Interviewer: The target is an HPt domain-containing protein from Pseudomonadota, possibly just one domain of it: MSEPQNPGSPGATPPSAPAGLDAVALGRLRELDPDGRHGVLQRVLTAFETSLSRMLVQLAAEREGGNAAVVAGVAHTLKSSSASVGALELARACAEVEHRLRTGEPGSLGGDIERLTLAGESALATVRAMLRP

The starting design is a 92-residue minibinder: MSAEEETKELLEQIDKEFEELFEKLSSNKNPKFKAYMYDAMKDSQKEWKKFIKELPKKSDKERKKLIKQIKLNAKDLLDQFDNAIDIVKEAE

Predicted complex (target, then binder):
């Protein structure tokens, strides 16, 4: 009968499903094309998907002994575009990583890369789900 | 080319690219879009120039790598602005 419970284990669950895009930002994009007849939202999200995919490849290239200034440049680029489409958790991660790297606050470049990668992959999954419902 | 000359050249290139986009945006008709895009492009231009102005403090090797990366990343962002301007113009 039954195995012992492990009372000292906190229960290792995987990270939650990716957060959605901000409704206010999406609303702003939808106001440009209220009926969706011109595909504005879809076309903007497609451009973001392409850019985000490229930035994630650039981050991966910096994982082993990477260059902090390159990572800061990626964070800077993604901050603007992610805010525009409402990927606010990614935008926040980008702003905080860029700030840390510019000011020299304590932390690690590897941790910065991991944080941007996780937030970026979450945003990418969300955008792809929206583009191919 | 000196660090200062490389930096000045890149700043001028970035300013020229943004100026062309501002001119293009001026022909869009949607006033809310124009205001939003103008602010986003101005903020982006400002932040890119701040980033570029730090290049003379880097070693020559690091600066050369960074200039290549900045050109790629700035082109990506400029292309996104350019596409958004076209997309909205086509919807007008």
């Amino acid at each position: 009968m039954s195995e012992p419970q492990n009372p000292g284990s906190p229960g290792a669950t995987p990270p939650s499903a990716p957060a959605g895009l901000d409704a206010v930002a999406l609303g702003r994009l939808r106001e440009l094309d209220p009926d969706g007849r011109h595909g504005v939202l879809q076309r903007v999200l497609t451009a973001f998907e392409t850019s985000l995919s490229r930035m994630l490849v650039q981050l991966a290239a910096e994982r082993e002994g990477g260059n902090a200034a390159v990572v800061a440049g990626v964070a800077h680029t993604l901050k603007s575009s992610s805010a525009s489409v409402g990927a606010l958790e990614l935008a926040r991660a980008c702003a905080e990583v860029e700030h840390r790297l510019r000011t020299g606050e304590p932390g690690s470049l590897g941790g910065d890369i991991e944080r941007l990668t996780l937030a970026g992959e979450s945003a990418l999954a969300t955008v792809r789900a929206m583009l191919r419902p | 080319m000196s660090a200062e000359e490389e930096t000045k050249e890149l700043l001028e290139q970035i300013d020229k690219e943004f100026e062309e986009l501002f001119e293009k945006l001026s022909s869009n008709k949607n006033p809310k879009f124009k205001a939003y895009m103008y602010d986003a492009m101005k903020d982006s231009q400002k932040e890119w120039k701040k980033f570029i102005k730090e290049l003379p403090k880097k070693s020559d090797k690091e600066r050369k790598k960074l200039i290549k990366q900045i050109k790629l990343n700035a082109k990506d962002l400029l292309d996104q602005f350019d596409n958004a301007i076209d997309i909205v113009k086509e919807a007008e």

Where do they meet?

Designer: The binder's second and third helices lie across a mostly helical surface. It includes the target's hydrophobic L32, V40, V44 and M55, polar S51, Q58, H76 and S84, and charged R43, R54, E98 and R102. All structures and binding changes here are computed, and none is confirmed by measurement.

Interviewer: Would Y36F make the binder better?

Designer: Probably not; it looks unchanged. In helix 2, Y36 rests against target R28 and hydrogen-bonds to target S84. Phenylalanine lacks the hydroxyl and only grazes that serine, so the bond seems dispensable. The parent sequence stays, since only improvements are carried forward.

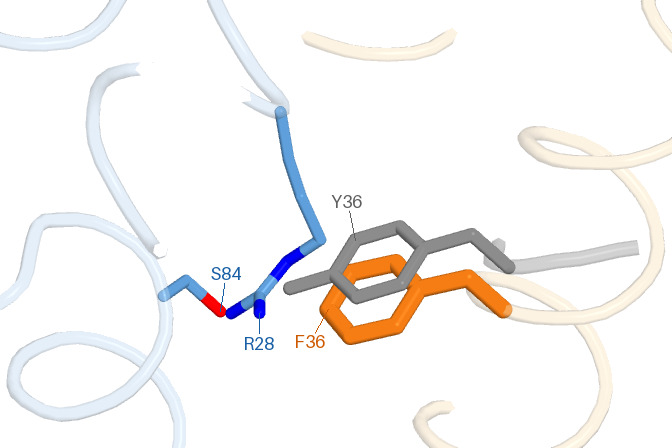
Y36F near target R28 and S84, with the old side chain gray, the new one orange and target residues blue. Dashes in these pictures mark polar contacts in a single prediction; the text counts only contacts that most of the models share.

Interviewer: Would you expect L72A to destabilise the complex?

Designer: No, predicted stability stays about the same. Neither leucine nor alanine at this helix 3 position keeps in contact with the target.

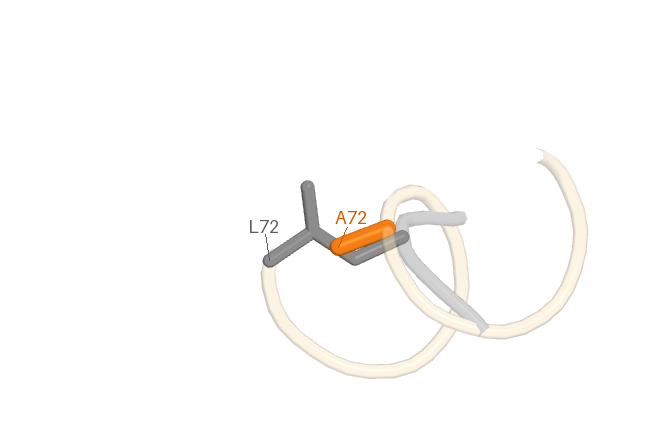
L72A, with no target residue close enough to draw.

Interviewer: Is binding enhanced by the variant with E47S, E62T and I87D?

Designer: No, it is predicted to diminish. In the parent sequence, helix 2's E47 lies against target H76 and pairs with target R102, while in helix 3, E62 brushes target N67 and I87 covers target V40 and R43. The variant cannot be placed reliably. A charge beside that valine may be costly, but the three mutations cannot be separated.

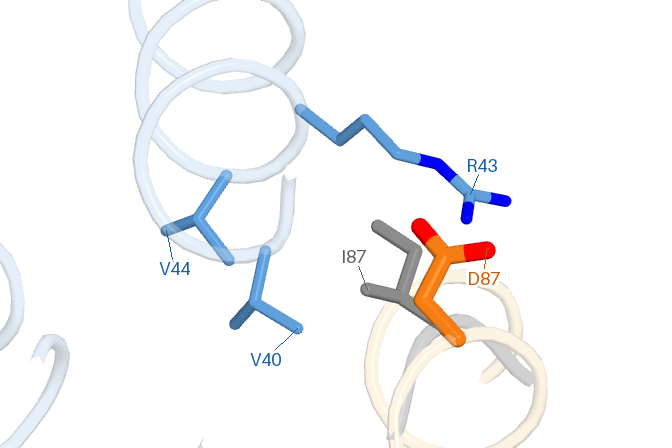
I87D laid onto the parent pose, beside target V40, R43 and V44.

Interviewer: If the binder carried F33Q, would its binding get stronger?

Designer: No, modelled binding stays about the same. F33, in helix 2, leans on target L32, and glutamine gives up that hydrophobic contact. A salt bridge appears between binder K65 and target E62, though whether it compensates is unclear.

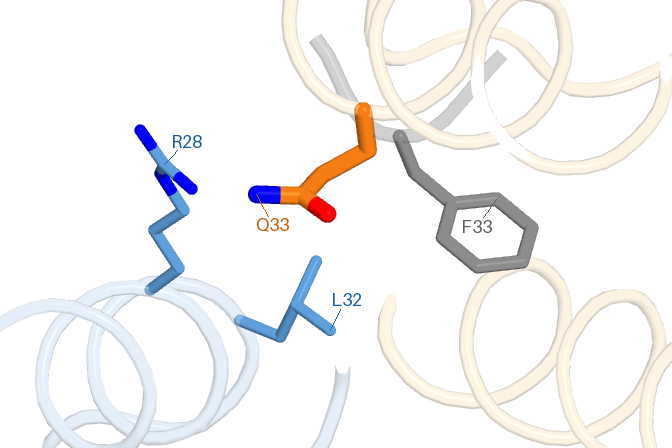
F33Q beside target R28 and L32.

Interviewer: Would N30R improve the binder?

Designer: Probably not; it looks much the same. This loop asparagine hardly reaches target L32, whereas arginine lies against it and hydrogen-bonds to its backbone. The added contacts don't explain the flat result.

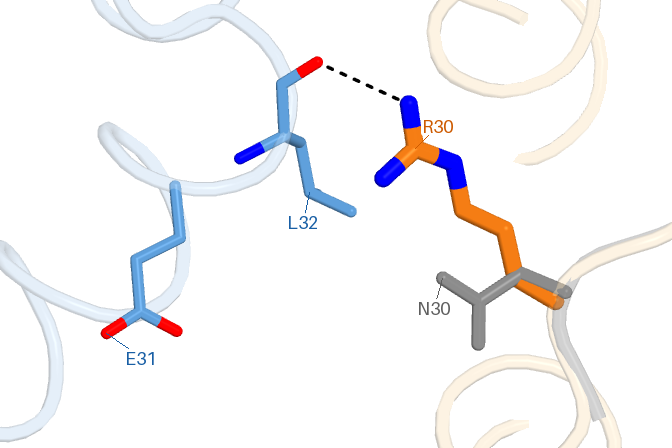
N30R near target E31 and L32, with the old binder laid onto the new pose.

Interviewer: Would you expect A91N to destabilise the complex?

Designer: Yes, the complex is likely destabilised. A91, at the end of helix 3, sits against H38 in a target loop. With asparagine, the binder's placement becomes uncertain, perhaps because a larger, polar side chain fits poorly there.

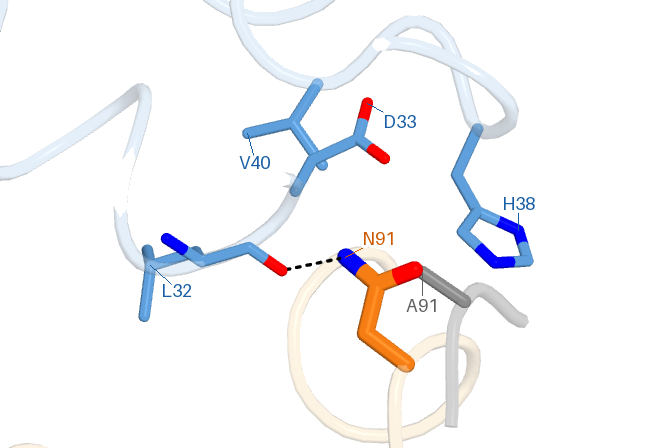
A91N among target L32, D33, H38 and V40.

Interviewer: Is binding enhanced by K65L, L66P and E90N together?

Designer: No, computed binding is diminished. All are in helix 3, where K65 has no lasting partner, L66 touches target A69, and E90 forms a salt bridge with target R43. No dependable arrangement emerges for the variant. Proline disrupts helices, which makes it a suspect, but its effect isn't isolated.

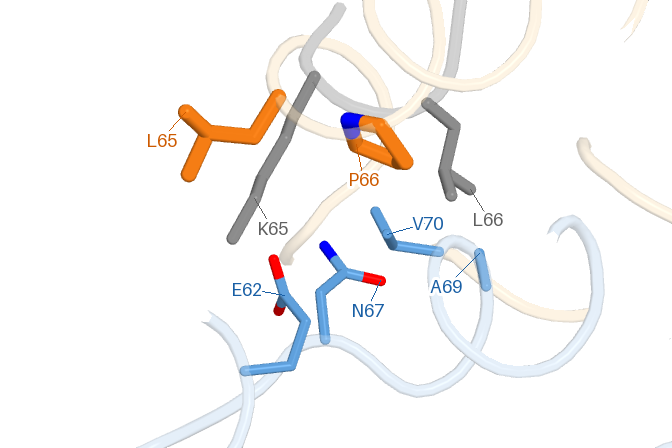
L66P and K65L near target E62, N67, A69 and V70.

Interviewer: If the binder carried N30K, Y36G and N73V, would it bind more strongly?

Designer: No, it is predicted to weaken instead. The mutations alter the loop beside target L32, remove the binder's Y36 ring, and take away the amide through which binder N73 hydrogen-bonds to target Q58. Glycine and valine also suit helices poorly. Any of this could matter, and the new contacts are too uncertain to read.

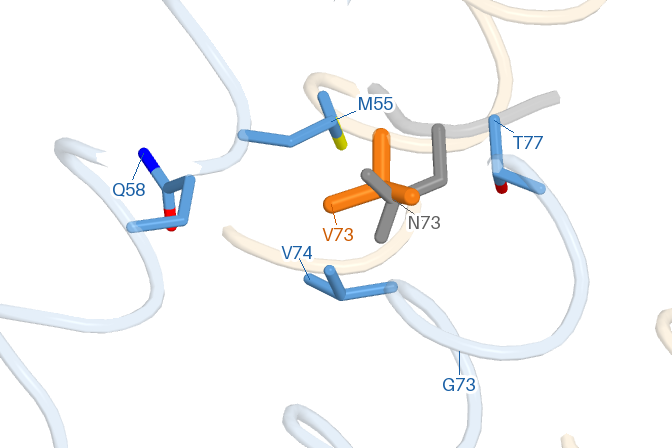
N73V among target M55, Q58, G73, V74 and T77.

Interviewer: Would Q80F make the binder better?

Designer: Probably, yes, and by a large margin. Q80, in helix 3, hydrogen-bonds to target S51. Phenylalanine instead nestles among target V44, A47, F48, S81 and S84. Burying a ring in this partly hydrophobic pocket plausibly outweighs the lost bond. Binder N30 also settles against target L32, and binder I87 against target V44. This variant becomes the parent sequence.

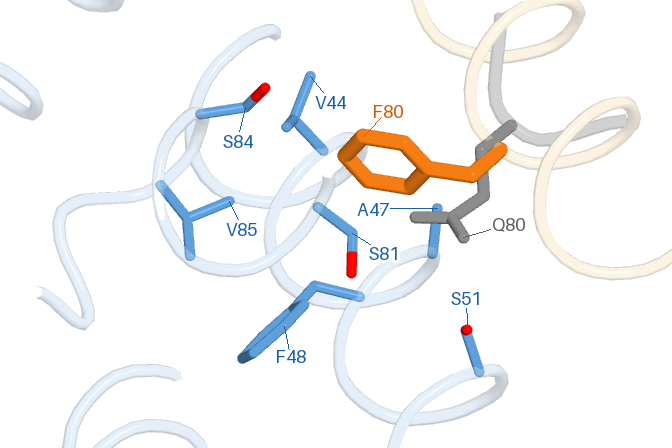
Q80F among target V44, A47, F48, S51, S81 and S84.

Interviewer: Would you expect D76E to destabilise that complex?

Designer: No, its stability likely stays the same. In helix 3, D76 pairs with target R54 and touches target M55. The longer glutamate keeps the salt bridge and trades the methionine contact for a hydrogen bond to target S51, while binder N73 meets target G73. Either acid seems to serve.

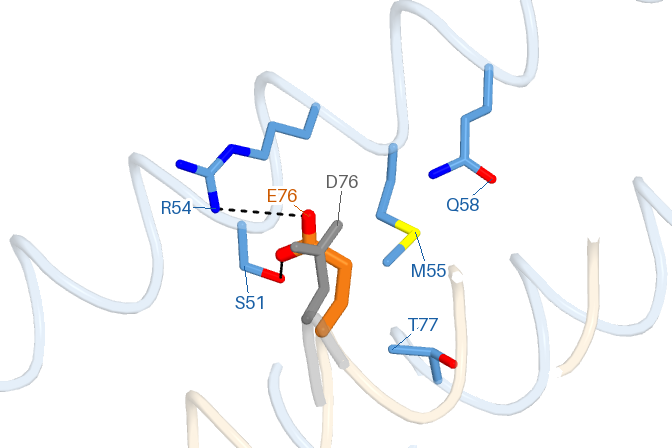
D76E near target S51, R54 and M55.

Interviewer: Is binding enhanced by E47F?

Designer: Yes, it is predicted to be enhanced. In helix 2, E47 touches target H76 and pairs with target R102, but sits near the target's negatively charged E98. Phenylalanine loses the salt bridge and lies against target G73, H76 and E98, probably relieving repulsion while covering more surface. Binder S44 also gains contact with target H76, and binder F81 with target S80. The mutation joins Q80F in the parent sequence.

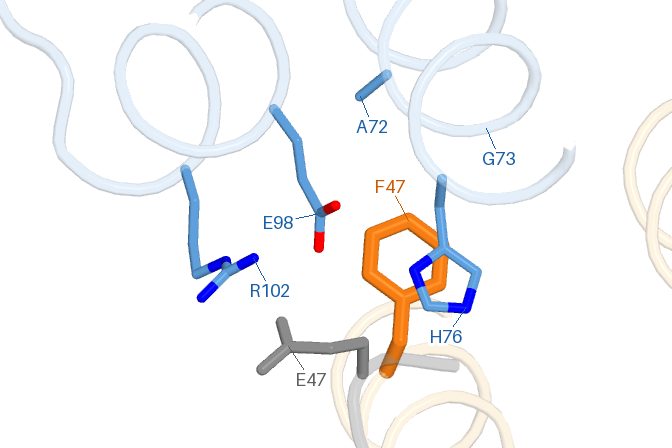
E47F beside target A72, G73, H76, E98 and R102.

Interviewer: If the binder carried N30I, L77S and I87W, would binding get stronger?

Designer: No, it is expected to weaken greatly. Binder position 30 lets go of target L32, and serine at 77 only skims target T77, where leucine sits snugly. Tryptophan at 87 keeps target R43 and V44 but loses V40. Binder Y36 and S44 also part from target S84 and H76, although binder K65 and N73 gain target E62 and M55. The interface seems to shift, and no single mutation can be blamed.

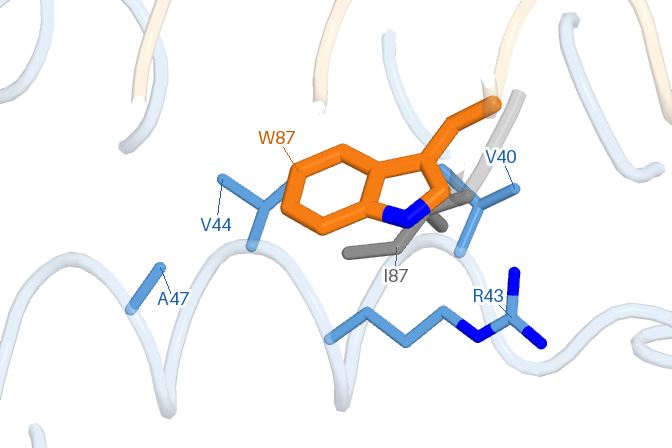
I87W beside target V40, R43, V44 and A47.

Interviewer: Would I87K alone make the binder better?

Designer: Probably not; it looks far worse. Isoleucine fits against target V40, R43 and V44, and with lysine the binder finds no convincing position. A positive charge likely suits neither the valines nor the arginine. The variants containing aspartate or tryptophan here also fit a preference for a medium-sized hydrophobic residue.

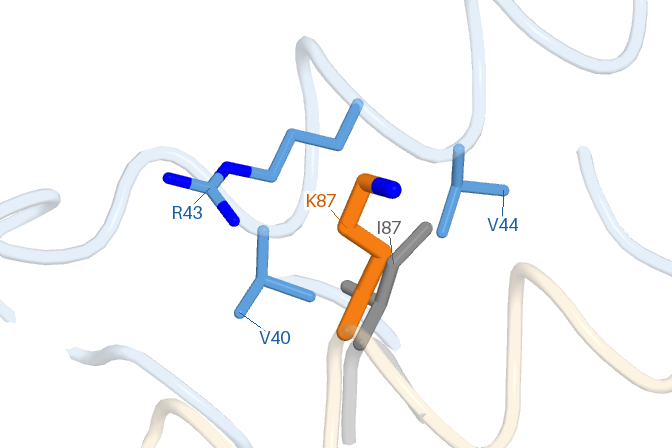
I87K beside target V40, R43 and V44.

Interviewer: Would you expect E90D to destabilise the complex?

Designer: No, computed stability is about the same. Both acids reach target R43 from the end of helix 3, so the salt bridge apparently tolerates a shorter side chain.

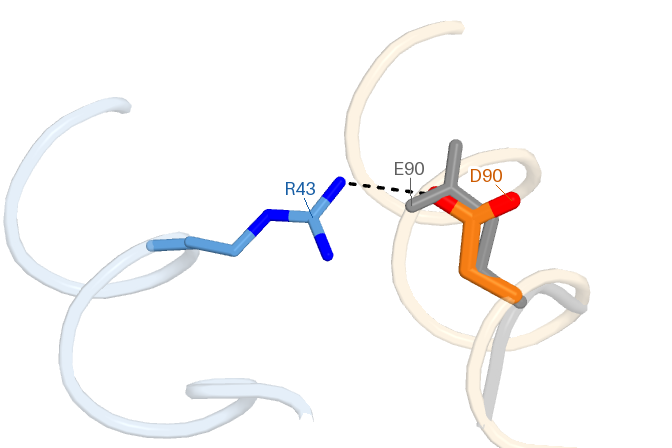
E90D beside target R43.

Interviewer: Is binding enhanced by K50D?

Designer: No, it is predicted to be essentially unaltered. K50, in helix 2, is only just within reach of target R102. Aspartate could in principle attract that arginine, but it forms no persistent contact.

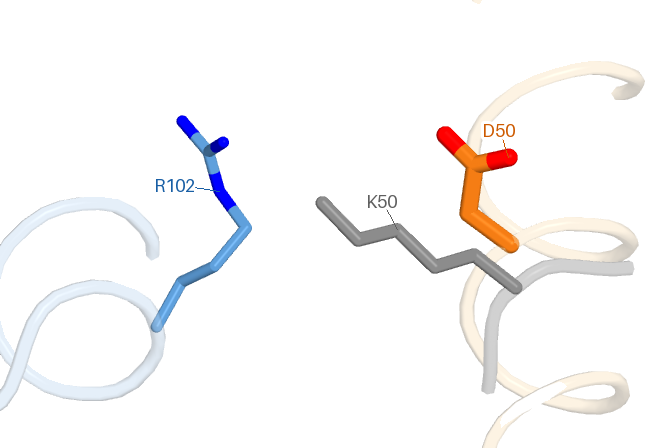
K50D near target R102.

Interviewer: If the binder carried Y36F, F51T and A84L, would binding get stronger?

Designer: Yes, modelled binding gets much stronger. Binder position 36 loses its hydrogen bond to the backbone of target S84, but the ring lies against target A83 and S84. In helix 2, F51T gives up contact with target A69. In helix 3, A84 has no regular partner, while leucine reaches target V44. Elsewhere, binder F47 gains target A72, binder N73 touches target M55 and hydrogen-bonds to target T77, and binder W48 leaves target H76.

The leucine may extend the hydrophobic patch between binder F80 and I87, and Y36F alone looks neutral in the starting design. Still, no variant isolates the source of the gain. All three mutations are kept.

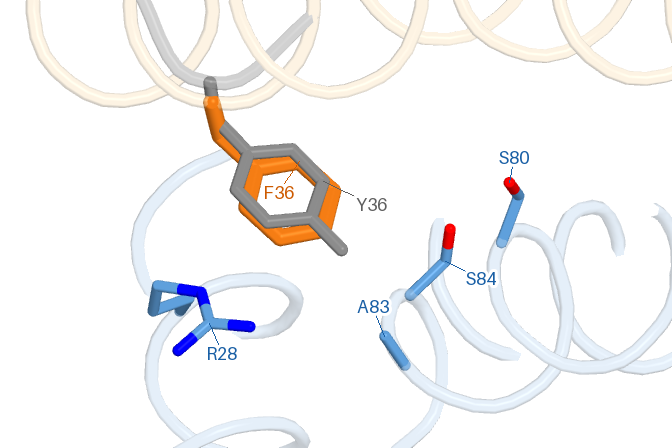
Y36F near target R28, S80, A83 and S84.

Interviewer: Which design comes out best overall?

Designer: The one carrying Y36F, E47F, F51T, Q80F and A84L, which has a confidently modelled interface and is predicted to bind far better than the start: MSAEEETKELLEQIDKEFEELFEKLSSNKNPKFKAFMYDAMKDSQKFWKKTIKELPKKSDKERKKLIKQIKLNAKDLLDFFDNLIDIVKEAE

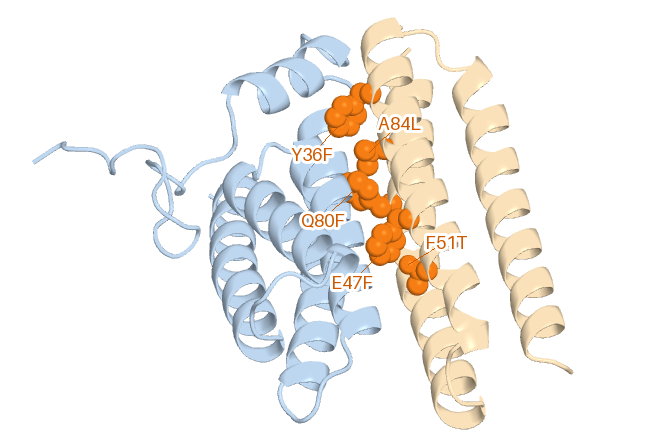
The final complex, with the target pale blue, the binder pale orange and side chains that differ from the start as orange spheres.

Interviewer: What does this target want from a binder?

Designer: The predictions favor a hydrophobic stripe along helix 3. That means phenylalanine at binder position 80, in the pocket by target A47 and F48, isoleucine at 87 over target V40 and V44, and possibly leucine at 84 between them. On helix 2, they favor phenylalanine over glutamate at 47, beside target H76 and E98.

Around that core, the favored designs keep an acid of either length at binder positions 76 and 90, facing target R54 and R43, along with a hydrogen-bonding asparagine at 73 and a small alanine at 91. Binder positions 30, 33, 50 and 72 look tolerant of the single mutations tried. The predictions argue against charge at 87 and asparagine at 91. Less certainly, since these come in combinations, they also disfavor tryptophan at 87, serine at 77, and proline or glycine within the contacting helices.